# Mutating a minibinder against FlgN

The binder covers a largely helical surface of FlgN protein from Legionellaceae. This surface runs from the target's N-terminal loop along a helix of mixed greasy and charged side chains, and takes in part of a neighboring helix. The 82-residue minibinder lies against it with its own first and second helices.

Target sequence: MSQNNSCYGLNLLPIYLDIIEERLESALSQLKNLQQMQVPSQPLDPKTLGGIIKYHEAQKINNQTCFEQCKQWRNDNPNEEQLHQIAHIEKSAAKLELVAQEILKSAEYIKGKNNNLIQEINRNCSERKTLVRKGKPPHRKENPNIF

Starting binder: MLEAVMRIVRRARRIYPDPSDSDGELLLEMIITTAQELIDVYGAMAEQPSPEGREVRREHRGLTAIIEMLRRELREARRRNQ

Backbone model:
Amino acid sequence: MSQNNSCYGLNLLPIYLDIIEERLESALSQLKNLQQMQVPSQPLDPKTLGGIIKYHEAQKINNQTCFEQCKQWRNDNPNEEQLHQIAHIEKSAAKLELVAQEILKSAEYIKGKNNNLIQEINRNCSERKTLVRKGKPPHRKENPNIF
Amino acid sequence: MLEAVMRIVRRARRIYPDPSDSDGELLLEMIITTAQELIDVYGAMAEQPSPEGREVRREHRGLTAIIEMLRRELREARRRNQ
Repeated sequence: MSQNNSCYGLNLLPIYLDIIEERLESALSQLKNLQQMQVPSQPLDPKTLGGIIKYHEAQKINNQTCFEQCKQWRNDNPNEEQLHQIAHIEKSAAKLELVAQEILKSAEYIKGKNNNLIQEINRNCSERKTLVRKGKPPHRKENPNIF
Repeated sequence: MLEAVMRIVRRARRIYPDPSDSDGELLLEMIITTAQELIDVYGAMAEQPSPEGREVRREHRGLTAIIEMLRRELREARRRNQ
């Protein structure tokens, strides 16, 4: 028995279909944006990236609830138009799962690249702090003959 | 996406013009959850100093206004059911 979700009636199918389609459209747009950021471009803010990951990890549970709701609707004696709407919702939810997996994969890849850069910055910053420990500014060695 | 949420709200009001019954409350909760989800998805981009970020911030304000309107309607529906 699904304990955390209200069971929707068959009369809500058209609204639920509108909703799942908009969720899918939004996820596709976000995936496109993330894939463009894998090309050399400005790095995505780590807070923003963490929010994307957290959101789509949470949505996996909500998507399972969608399939459970569809099973319930199929048991509610739907007419042929309602069966068509249920099938459309199931198809869109399945695609949304795949898109969300691609979003998480892309976001984790970008996060991994950002962590490598952060580790290099921290190493360099530690070396600078050692040189400036007594308050002296770091001396910049003049490059001898670098054009 | 603001436009899509507005269409969903208009369609829902045709099906359930009075949100006071339990199906009406469930419908309002479903729409509010969807609108908040869309804010969260696009909120990740709203912090970007770009034309896309500015457009997202504008849509966030519209979605927030719709959410507050729907939450007020949900509270009134629940009060009438008590």

Nothing was assayed, so all structures and effects on binding here are a model's predictions. Each variant was made from the running best, initially the starting design, and compared with it.

## E37N

The model predicted that E37N weakened the interface. In the binder's second helix, E37 had formed a salt bridge with target R23 and rested against target Y55. Asparagine, shorter and uncharged, only grazed target Y55 and Q59. Losing the charge pair was the likely cost, and E37 stayed.

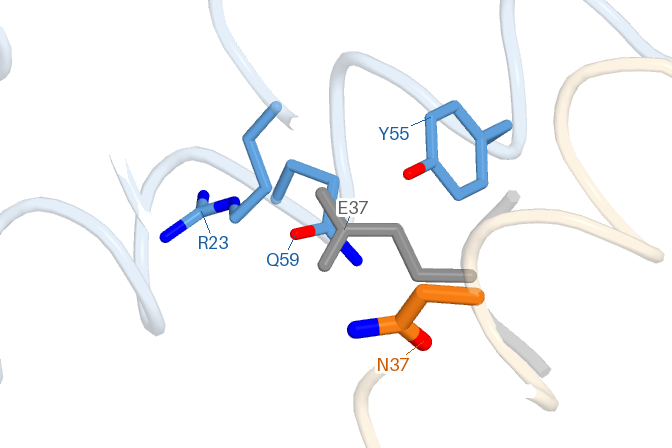
E37N beside target R23, Y55 and Q59, with the old side chain gray, the new one orange and target residues blue. These views use one predicted model apiece and draw its polar contacts as dashes; some don't hold up in repeat predictions, and the text doesn't count them.

## A4E

With A4E in place, the binder was predicted to fall far short of the running best. A4, in the first helix, had sat against target E22, and the variant could not be placed reliably on the target. Bringing two negative charges together may have been the cause. Alanine was retained.

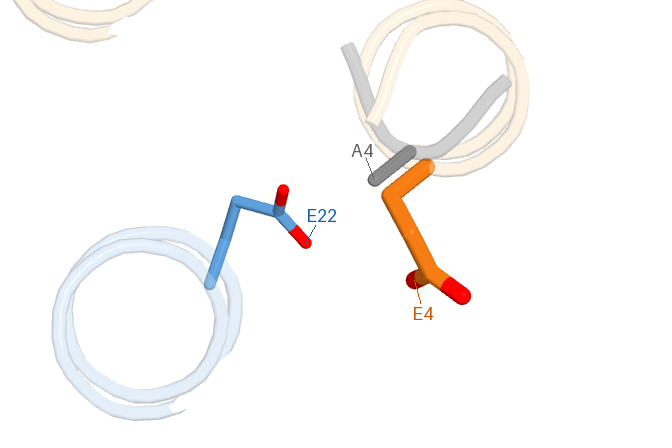
A4E near target E22.

## D23N, L27A, T34I and Q48D

Predicted affinity after D23N, L27A, T34I and Q48D came out lower. Binder N23 gained a hydrogen bond to target N11, and I34 reached target R23 as well as I19. However, A27 gave up leucine's packing against target L12 and I15. Binder D48 hydrogen-bonded to target T48 but lay near the like charge of target D45.

The whole binder also shifted, making the loss hard to assign to any one mutation. None was kept.

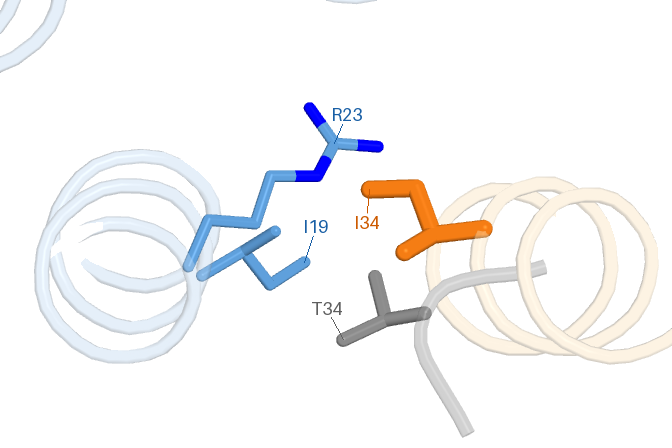
T34I beside target I19 and R23.

## I8V

For I8V, the computed verdict was a severely impaired binder. I8 had packed from the first helix against target D18 and I19, whereas the valine variant found no dependable binding position. Valine is just one carbon smaller, which suggests that this site needed a side chain with enough reach. Isoleucine stayed.

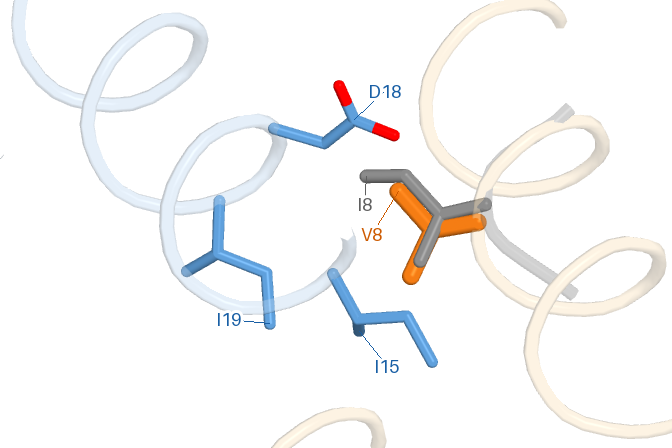
I8V among target I15, D18 and I19.

## M1N

The M1N variant was expected to associate far less readily than the running best. The binder's N-terminal methionine had only brushed target E22, yet with asparagine the model could not settle on a complex. So faint a contact does not explain the result. M1 was retained.

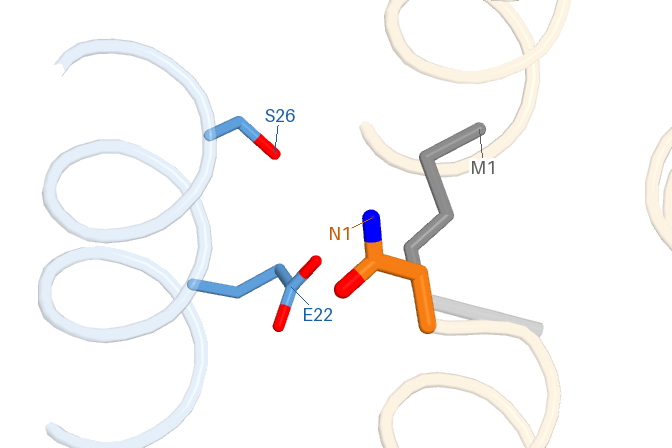
M1N near target E22 and S26.

## L38V

Against the running best, L38V was predicted to bind more weakly. L38, in the second helix, had leaned on target E22, which the shorter valine scarcely reached. Binder M45 also lost contact with target M37. Even a glutamate offers nonpolar carbons to pack against, and leucine probably made better use of them. It stayed.

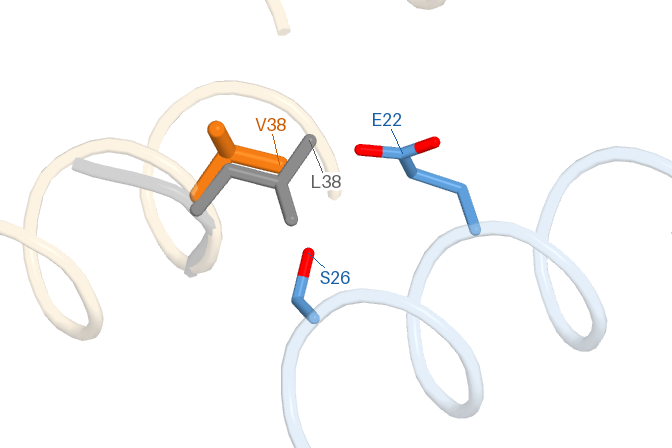
L38V near target E22 and S26.

## A4S, R11S, Y16R and E37D

According to the model, A4S, R11S, Y16R and E37D together weakened the interface. Binder S4 added a hydrogen bond to target E22, and D37 preserved the salt bridge to target R23. But S11 lost arginine's salt bridge to target D18 and its packing on P14 and I15. In the loop between the binder's helices, R16 lost tyrosine's hydrogen bond to target N11 and its packing on N11 and L12.

Those losses plausibly outweighed the gain, though no mutation was tested alone. The set was dropped.

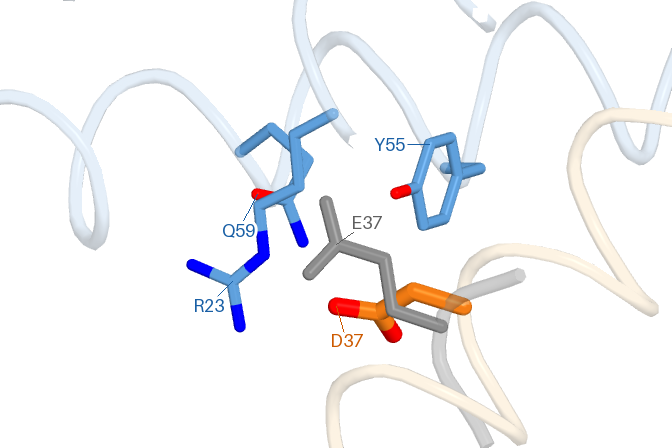
E37D beside target R23, Y55 and Q59.

## V41F

Carrying V41F, the binder outperformed the running best in prediction. In the second helix, V41 had touched target Y55 and made a backbone hydrogen bond to target Q30. Phenylalanine instead packed against target S26, Q30 and Y55, so its broad ring apparently bridged the two target helices better.

Elsewhere, binder Q48 gained a hydrogen bond to target D45, while binder E37 and M45 lost packing. This variant became the running best.

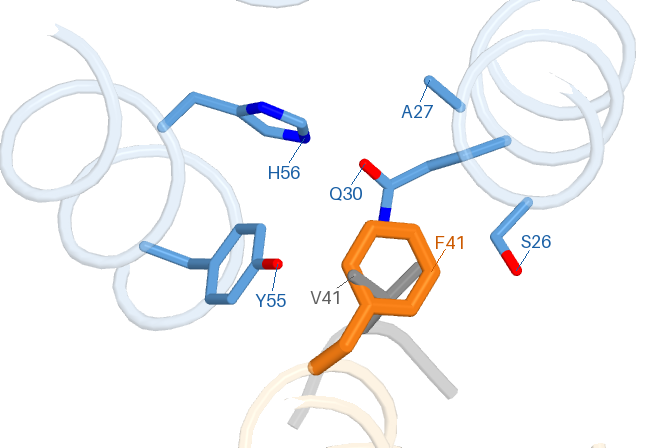
V41F among target S26, A27, Q30, Y55 and H56.

## A44P

Modelled affinity following A44P was much higher. Near the end of the second helix, A44 had touched only target T48, whereas proline nestled against T48, G51 and I52. Proline often disrupts helices, but here its compact ring may have suited the shallow surface left by the target's glycine.

Binder F41 now also reached target H56, D40 met target Y55, and A12 met target I15, although some other contacts lapsed. A44P joined V41F in the running best.

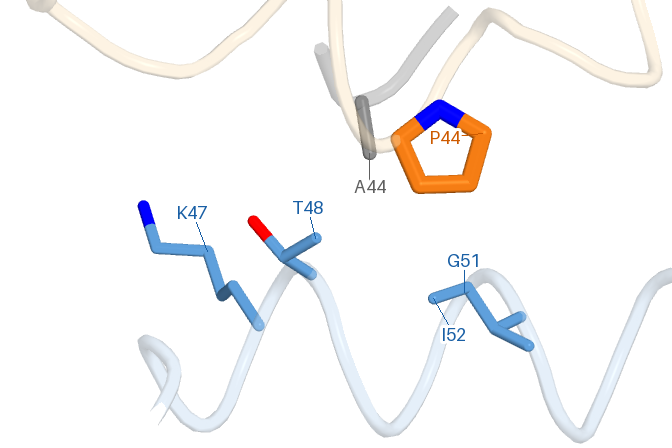
A44P beside target K47, T48, G51 and I52.

## I8M, L27F, F41L and P44L

The combination of I8M, L27F, F41L and P44L was computed to be a greatly impaired binder. M8 and F27 kept the target partners of the residues they replaced. Binder L41 held target S26 and Y55 but lost A27, Q30 and H56, while L44 touched only target G51. Binder Y16 also loosened from target N11.

The changes at 41 and 44 were the likeliest causes, hinting that shape mattered there beyond greasiness. All four mutations were discarded.

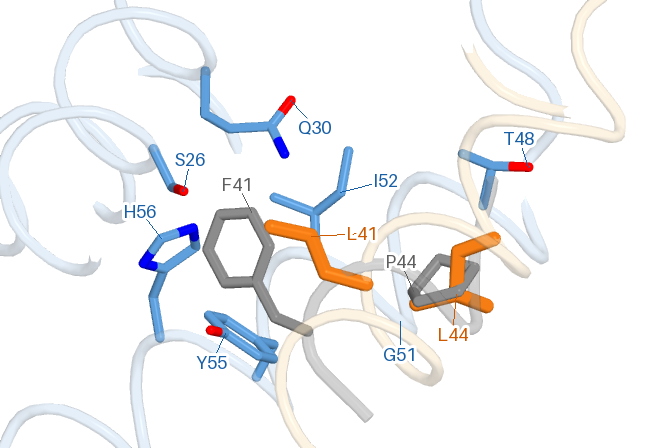
F41L and P44L among target S26, Q30, T48, G51, I52, Y55 and H56.

## A4L

The A4L variant was predicted to associate much less readily than the running best. Leucine still packed against target E22, but farther along the first helix, binder I8 and R11 lost packing on target D18, and A12 left target I15. Leucine may have nudged the helix out of its seat. A4 stayed.

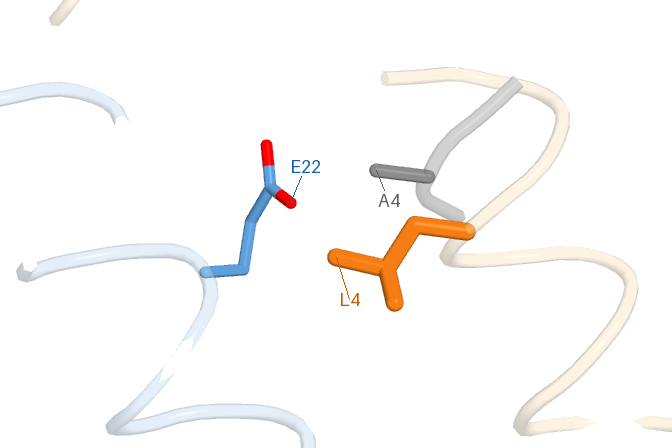
A4L near target E22.

## D23V

Compared with the running best, D23V was about equivalent in predicted binding. Binder D23, early in the second helix, had by then formed a hydrogen bond to target N11; valine merely skimmed N11 and L12. Binder L26 gained packing on target L12, while I8 lost it on target D18. The hydrogen bond seemed dispensable, but the running best stood.

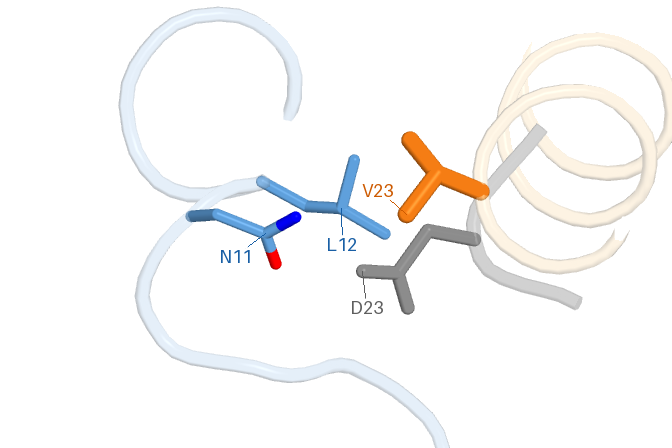
D23V near target N11 and L12.

## T34A, E37D, M45I and E47Q

The model indicated that T34A, E37D, M45I and E47Q together strengthened the interface. In the running best, binder E37 had come to make only glancing contacts. The shorter D37 formed a salt bridge with target R23, hydrogen-bonded to target Y55 and Q59, and packed against Y55. Binder A34 kept contact with target I19, and I31 newly met target I15. Binder I45 and Q47 stayed at the margins.

The aspartate's network was an appealing explanation, but E37D had also appeared in a losing set and was never isolated. All four mutations were carried forward.

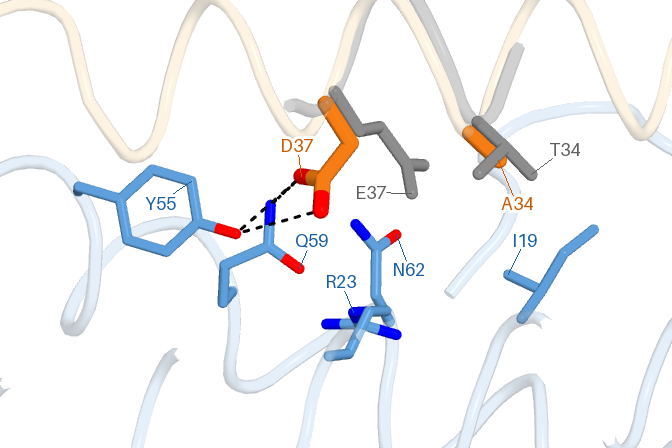
E37D and T34A among target I19, R23, Y55, Q59 and N62.

## I8W

With I8W in place, the binder roughly matched the running best in the model. Tryptophan kept isoleucine's contacts with target D18 and I19 and extended to E22. In exchange, binder A12 lost target I15 and binder Y16 lost target L12, among other adjustments. Extra bulk thus appeared tolerable, where shortening to valine had not been. I8 remained.

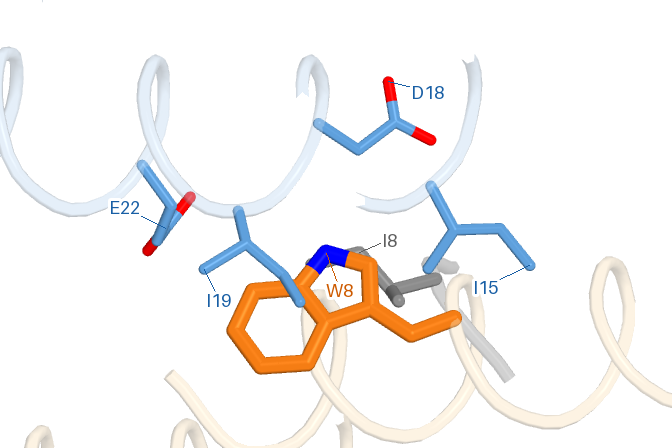
I8W among target I15, D18, I19 and E22.

## E29D

Predicted affinity after E29D was essentially unchanged. From the binder's second helix, either acid hydrogen-bonded to N4 in the target's N-terminal loop, which perhaps could accommodate both lengths. E29 stayed.

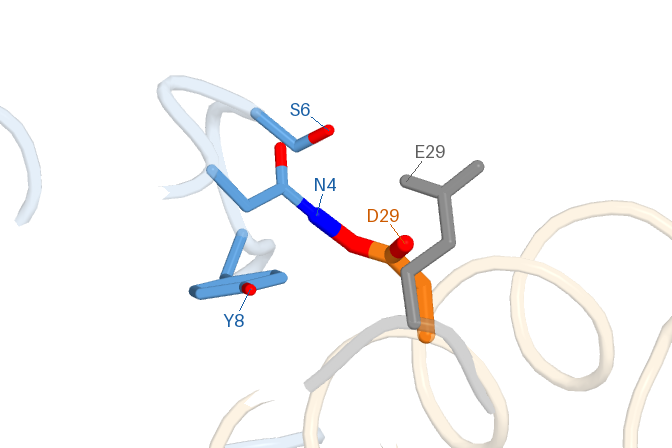
E29D near target N4, S6 and Y8.

## A4Y

For A4Y, the model's verdict was a roughly equivalent binder. Tyrosine packed against target E22 and hydrogen-bonded to the target backbone at D18 and I19, while binder I8 lost target I19 and I31 lost target I15. Size alone therefore could not explain the outcomes at position 4. Tyrosine's hydrogen bonding, unavailable to leucine, may have offset the disturbance. Alanine was retained.

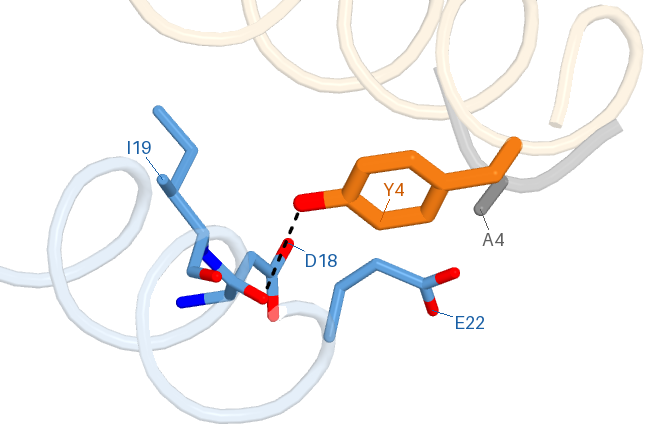
A4Y beside target D18, I19 and E22.

## The resulting design

The best design carried T34A, E37D, V41F, A44P, M45I and E47Q. It was predicted to bind far better than the start, with a confidently modelled interface.

Final binder: MLEAVMRIVRRARRIYPDPSDSDGELLLEMIITAAQDLIDFYGPIAQQPSPEGREVRREHRGLTAIIEMLRRELREARRRNQ

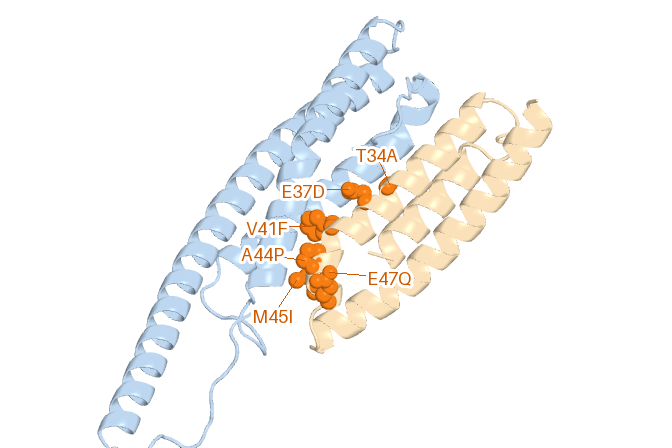
The whole final complex, with the target pale blue, the binder pale orange and side chains that differ from the start as orange spheres.

## What this target wants from a binder

The predictions favor an aromatic ring at binder position 41, spanning target S26 to Y55 and H56, and a proline at 44 against target T48, G51 and I52. These had the clearest support, since each helped as a single mutation.

They also favor nonpolar cover for target L12, I15 and I19, supplied by binder I8, Y16, L27, M30 and their neighbors, with L38 against target E22. Around that patch, the favored design pairs opposite charges: an acid at binder 37 for target R23, and binder R11 for target D18.

Binder positions 23 and 29 tolerated the substitutions tried alone, and 8 accepted tryptophan. The predictions argue against shortening 8 or 38 to valine, putting glutamate or leucine at 4, and replacing the acid at 37 with asparagine. They also disfavor asparagine at position 1, for reasons the contacts left unexplained.